A leucine on a loop of the oxidoreductase YfjR, from the Pseudomonas syringae group, lies between both helices of a 65-residue minibinder. Its surroundings mix nonpolar side chains, charges and exposed backbone. All the structures and effects described here come from computational predictions of the interface, and none is measured.

The target sequence is: MSSLKIAVLGTGLMGYGMAMNIAKSGHQTSVWNRTQSKANPLSEFDISIAPEAASAVSEADIVVTMLIDAQAVKEVMNTALPALKKNAIWLQCSTVGLEGTLQLAAMAKSYSVPFFDSPVLGSKDAAEDGSLIVVSSGPSDLKDTVTPVFEAIGSRIMWMGENPKETLNN

The starting binder is: MKKEEIRELLKKYREAVKFFIKEFIKVVMKNEDDSEDLDEIIKQFISITEKFAYEFIDLLIEKLQ

Predicted starting complex, target first:
């Protein structure tokens, strides 16, 4: 059983079910939400509820963001990025649009943090069922490392713009 | 110039878009009575559609260099 330390920042409409499924798949899971009451019920799933985003991510191998918009992600990651341990990976799942994604990718680059742009398609129920469609791009050499998180939250992973270059270039 | 590689890239892009649109329609139909979910699903669709276009164009530029 592969065991990773995963932090999920944002436990609103979608993030709650995502965190639940990540923990159920056997990963040591920490969560943070600005409105803590939306995170508190996750303690039933052996999930740690952090009081601050920085403490949620300090031991994480992978950080997942699922927040309302690009501004919310930027505000939270301003404190979380400096707190990441070396070689931690950022999976950005929030719906932030193209311009938001480019700004967040630049932010990750400035901290030398590997970044996967990983929006999802699905409802609250799909998040709770682990049946989201994940559309992800990022560093090909880390794809196998992050795949277990995507498999916990989704029924289909669509890899884009990353390096199945052998598939697309050949 | 590798026209066959570009043709295969275009075919893969077409199939990915086709699959994504079909899945989007299913998600909308399943959630047609929940306005909060639908609003979020539409935002997801727009954002992912932008991602498809941007990343496909970048990959095509890379292949043409």

That leucine is the target's Leu121, touched by the binder's Phe20, Phe24 and Val27 from the first helix and Gln44 from the second. Every replacement is made in the binder, and each design is built on and compared with the current lead, initially the starting sequence.

What does D58M do in the second helix? It gives a predicted gain and becomes the current lead. Neither Asp58 nor Met58 touches the target steadily, so the contacts offer no explanation. Methionine's greater preference for helices may contribute.

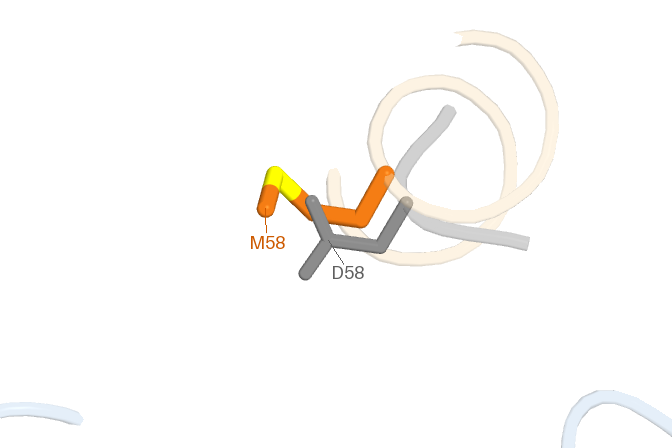
D58M is shown with the old side chain gray and the new one orange, while target residues, blue in these close-ups, are too distant to appear. The close-ups each come from a single predicted structure, whose polar contacts are dashed; a bond that most other predictions lack is treated as absent in the text.

How do F19N, E23Q, K51N and E62R fare together? They are predicted to be deleterious. Asn19 only grazes the target's Met158, where Phe19 lay against Arg156 and Met158. Asn51 hydrogen-bonds to the target's Thr101 and Asp117 but lacks lysine's salt bridge to Asp117 and its reach to Val135 and Met160. Gln23 broadens its contacts, and Arg62 has almost none. The shorter side chains may be responsible, though neither is tested alone.

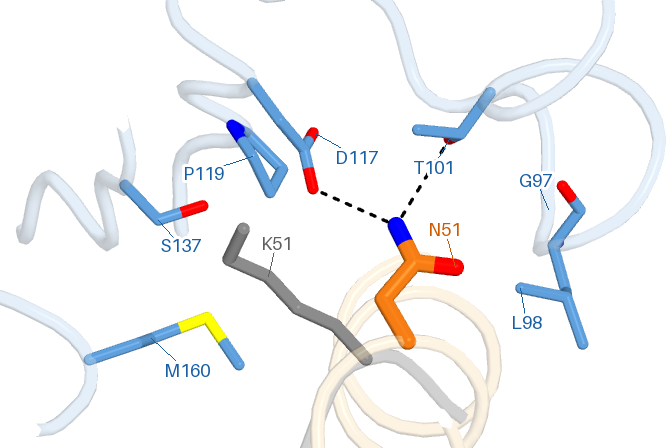
K51N is shown near the target's Leu98, Thr101 and Asp117.

What follows from combining Q44Y, E50T, K51H and E55T? The result is a large predicted loss, with no reliable binding arrangement. The original residues hydrogen-bond to the target's Gly122, Leu98, Asp117 and Ser137, respectively. Disturbing them all at once plausibly leaves the second helix poorly anchored.

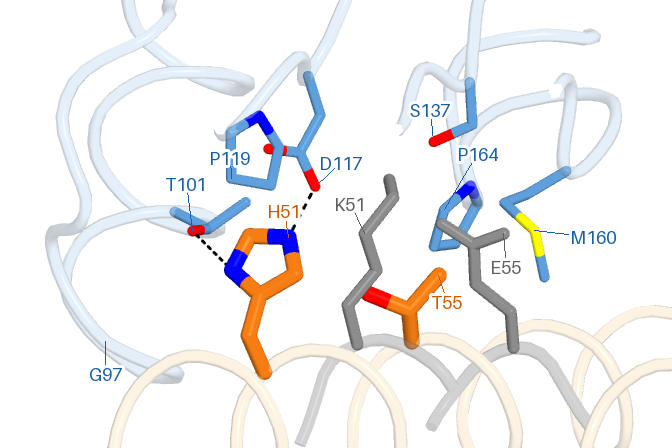
K51H and E55T are shown with the target's Asp117, Ser137 and Met160.

Does removing a single carbon through I48V matter? The design shows a predicted loss. Val48 touches the target's Pro119 and Val135 just as Ile48 does, so it probably fills the same nonpolar space less completely.

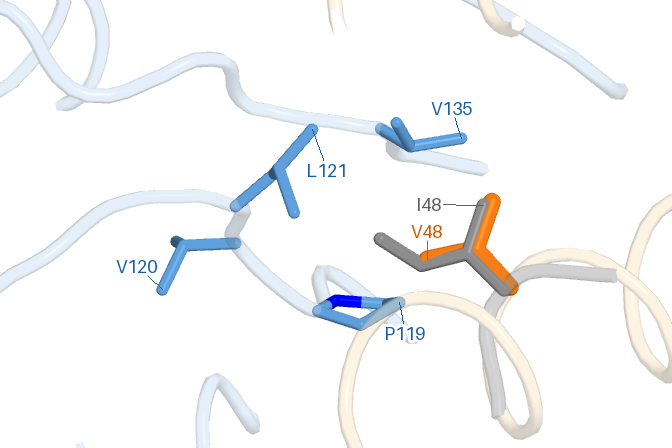
I48V is shown beside the target's Pro119 and Val135.

What about exchanging one ring for another with F20H? This is predicted to be deleterious. Phe20 rests on the target's Leu121 and Met158, whereas His20 holds no lasting contact. A polar ring seems ill suited to these greasy partners, even though the binder's Glu23 gains a salt bridge to the target's Arg156.

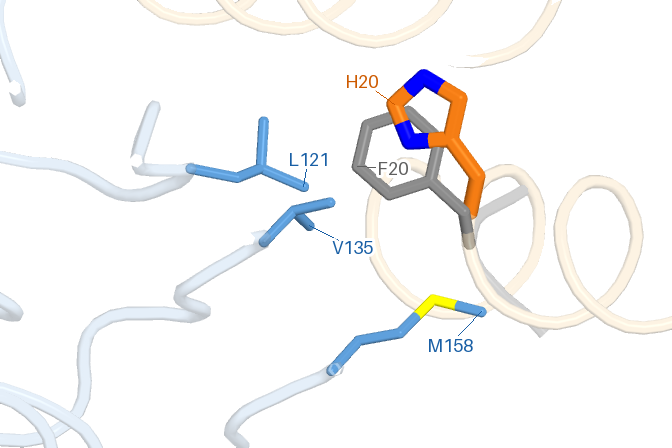
F20H is shown with the target's Leu121, Val135 and Met158.

What happens when S47Y enlarges a small residue? The predicted effect is neutral, and the current lead stays. Ser47 hydrogen-bonds to the backbone of the target's Gly97. Tyr47 instead spreads over Gly97, Leu98 and Pro119 and bonds to Thr101 and Asp117. Meanwhile, the binder's Glu50 and Lys51 lose packing on Leu98 and Asp117, so the ring may merely take over its neighbors' work.

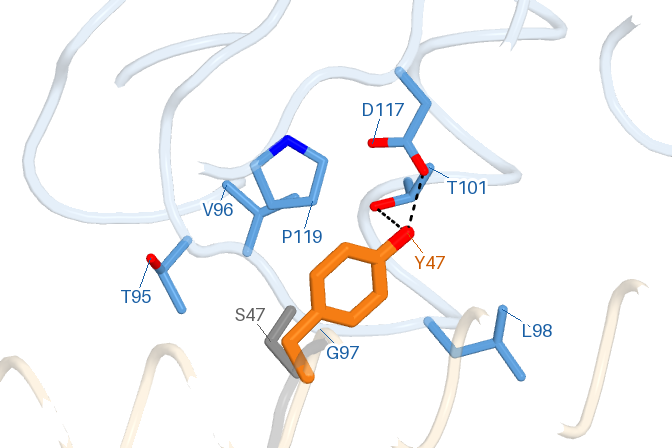
S47Y is shown among the target's Gly97, Leu98, Thr101 and Asp117.

Where do F24I, I48V, F52V and E55Y lead as a group? They are predicted to be neutral and are not kept. The binder shifts: Ile24 leaves the target's Leu121, Val48 retains only Val135, and Val52 just brushes Met160. Tyr55 removes a negative charge near the target's Asp117 and bonds to the Glu162 backbone. This, or the new pose, may offset the thinner packing.

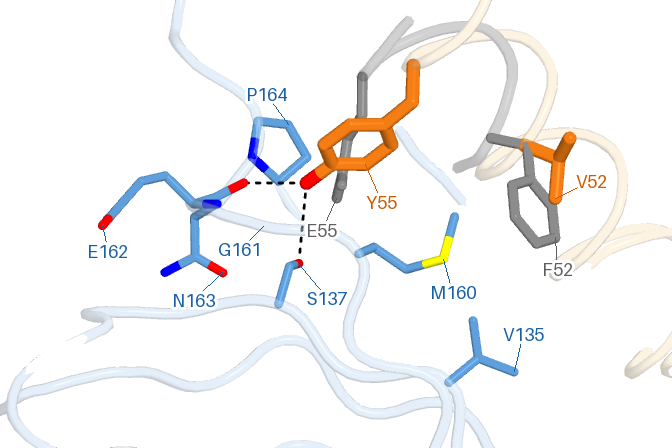
E55Y and F52V are shown near the target's Val135, Met160 and Glu162.

How does I41K play out? It brings a predicted loss. Both side chains only skim the target's loop around Leu121 and Ser123, so direct contacts explain little. The added charge may be awkward there, or isoleucine may help hold the binder's helices together.

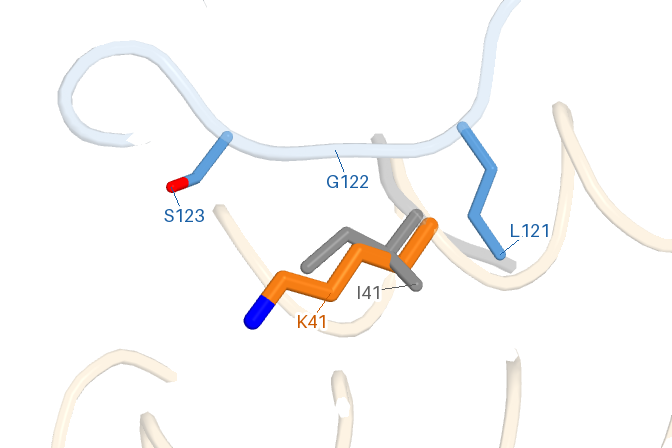
I41K is shown beside the target's Leu121, Gly122 and Ser123.

What is the effect of E62A, near the binder's end? It is predicted to be neutral and is set aside. In the current lead Glu62 has no persistent target partner, and Ala62 finds none, consistent with little being at stake.

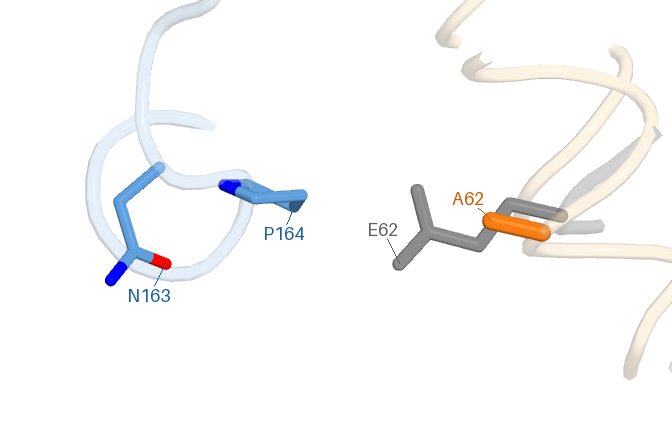
E62A is shown with the target's Asn163 and Pro164.

How does the interface respond to I48M? The predicted loss is large. Met48 keeps the target's Pro119 and Val135 and also reaches Val120 and Leu121. However, the binder's Phe20 loses Leu121, and Lys51 loses Pro119 and its bond to the Asp117 backbone. The longer chain seems to disrupt its neighbors, suggesting that fit matters more here than reach.

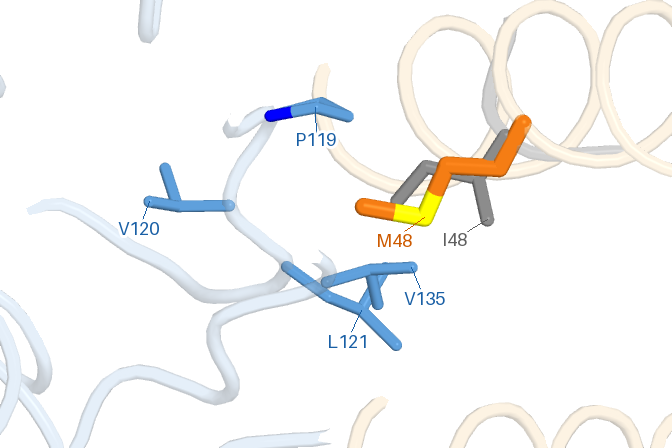
I48M is shown with the target's Pro119, Val120, Leu121 and Val135.

What comes of E40L, early in the second helix? The replacement is predicted to be beneficial, making this design the current lead. Glu40 hardly reaches the target's Thr95, while Leu40 settles against the target's Met14. Trading an underused charge for nonpolar contact is a likely reason. Elsewhere, the binder's Lys12 and Ala16 pick up the target's Met160 as Lys51 lets it go.

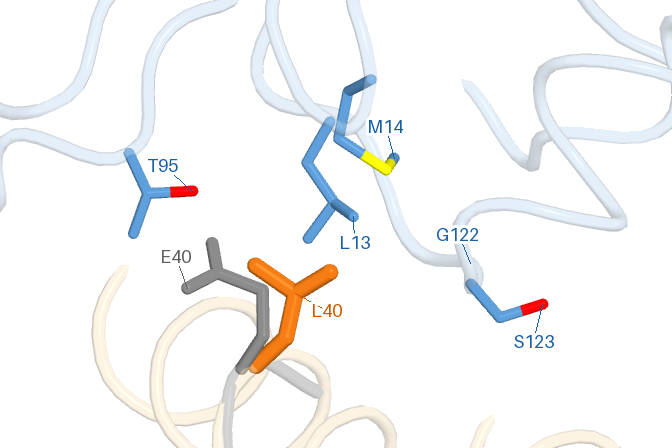
E40L is shown near the target's Met14 and Thr95.

What results from E23F, D37G, E50P and L59F together? A large predicted loss follows, and the complex cannot be modelled with confidence. The old residues touch the target's Ile133, Ser123, Leu98 and Pro164, respectively. Glycine tends to loosen helices and proline to break them, so damage to the second helix is plausible but unproven.

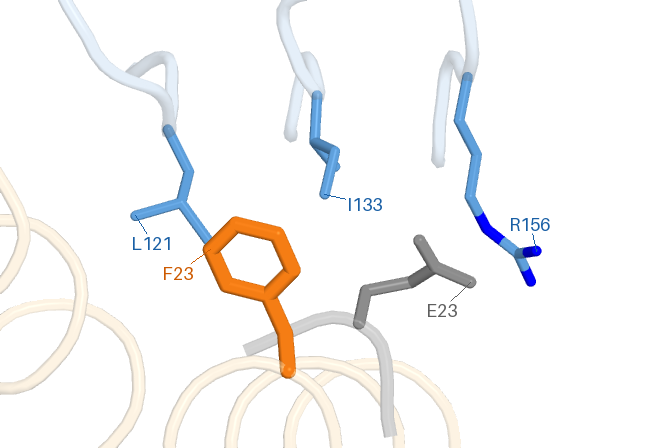
E23F is shown with the target's Leu121, Ile133 and Arg156.

Does D39A make a difference? The prediction is neutral, leaving the current lead in place. Neither Asp39 nor Ala39 engages the target steadily, so this charge appears dispensable.

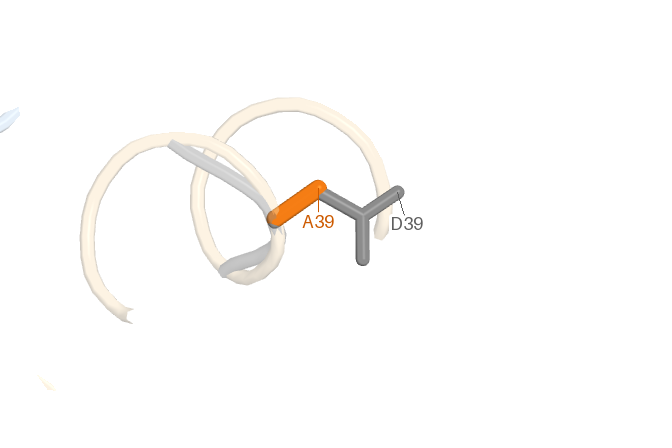
D39A is shown with no target residue close enough to draw.

How does the combination F19I, F20L, F52M and E55R perform? It yields a predicted gain, and all four enter the current lead. Ile19 preserves contact with the target's Arg156 and Met158, while Leu20 keeps only Met158 and Met52 only Met160. Glu55 bonded to the target's Ser137 but sat near the like-charged Asp117. Arg55 instead bonds to the backbone of Met160 and Glu162 and lies along Gly161 and Pro164. Relieved repulsion and backbone bonding could explain the gain, although no replacement is isolated.

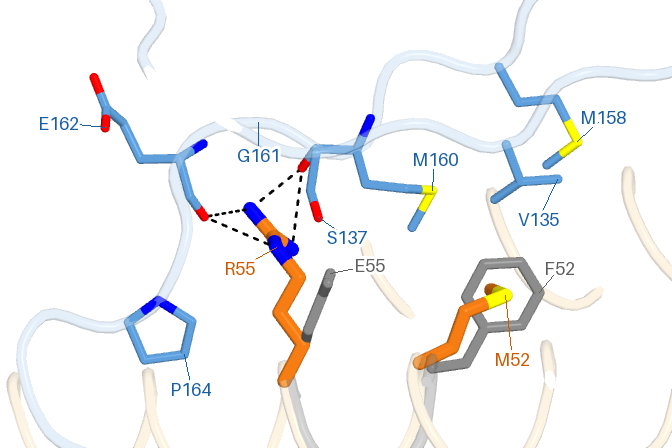
E55R and F52M are shown with the target's Met160, Glu162 and Pro164.

What do L40Y, Q44L, I48E and R55S produce? They are predicted to be strongly deleterious. Tyr40 retains the target's Met14 and adds a bond to the Val120 backbone. Leu44 packs more widely but forfeits glutamine's bond to the target's Gly122. Glu48 brings charge to a nonpolar patch and loses Val135, while Ser55 makes none of arginine's contacts. Any of these sacrifices could outweigh the additions.

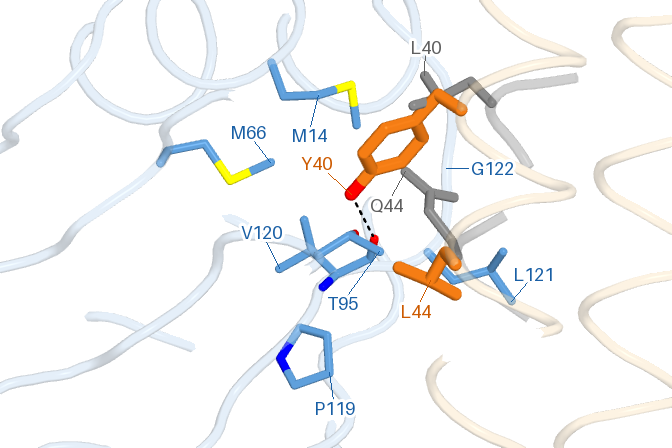
Q44L and L40Y are shown near the target's Met14, Val120 and Gly122.

And how do I19L, F45L, R55K and M58Q compare? This design suffers a large predicted loss. Leu19 keeps the same partners, and position 45 still only grazes the target's Leu121. Lys55 retains the backbone bonds and adds one to Ser137, but loses packing on the target's Met160, Gly161 and Pro164. Met58, which by now lies against the target's Pro164, Thr167 and Leu168, gives way to a glutamine that leaves the first two and bonds to the Lys165 backbone. Reduced packing on this loop may contribute, as may a weaker binder core without Phe45.

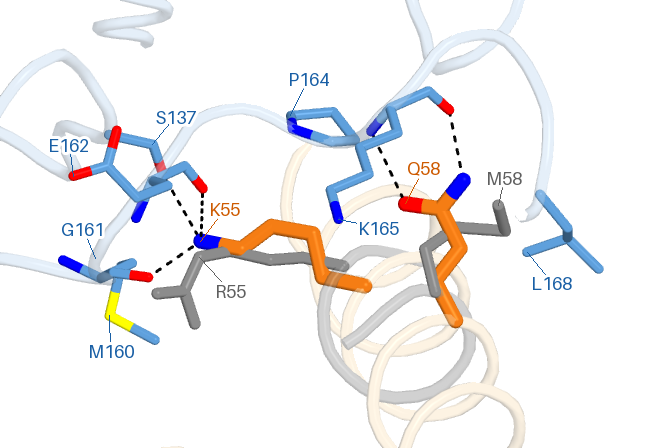
R55K and M58Q are shown along the target's Met160, Pro164, Lys165 and Leu168.

The best design overall carries F19I, F20L, E40L, F52M, E55R and D58M. It represents a large predicted gain over the start, with a confidently modelled interface.

Its sequence is: MKKEEIRELLKKYREAVKILIKEFIKVVMKNEDDSEDLDLIIKQFISITEKMAYRFIMLLIEKLQ

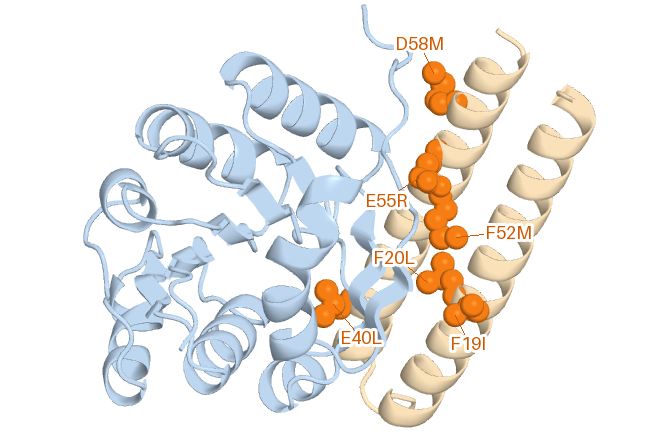
The final complex shows the target in pale blue, the binder in pale orange and the side chains that differ from the start as orange spheres.

For this target, the predictions favor well-fitted nonpolar side chains: isoleucine at binder position 48 against the target's Pro119 and Val135, leucine at 40 against Met14, a hydrophobic residue at 20 against Met158, and methionine at 58 beside the Pro164 loop. With less certainty, since they were only changed in groups, they favor Gln44 bonding to the target's Gly122, Lys51 pairing with Asp117, and Arg55 bonding to and packing along the loop from Met160 onward. Binder positions 39, 47 and 62 tolerate the replacements tried. The predictions argue against shortening or lengthening Ile48, histidine at 20, lysine at 41, and changing several hydrogen-bonding residues of the second helix at once.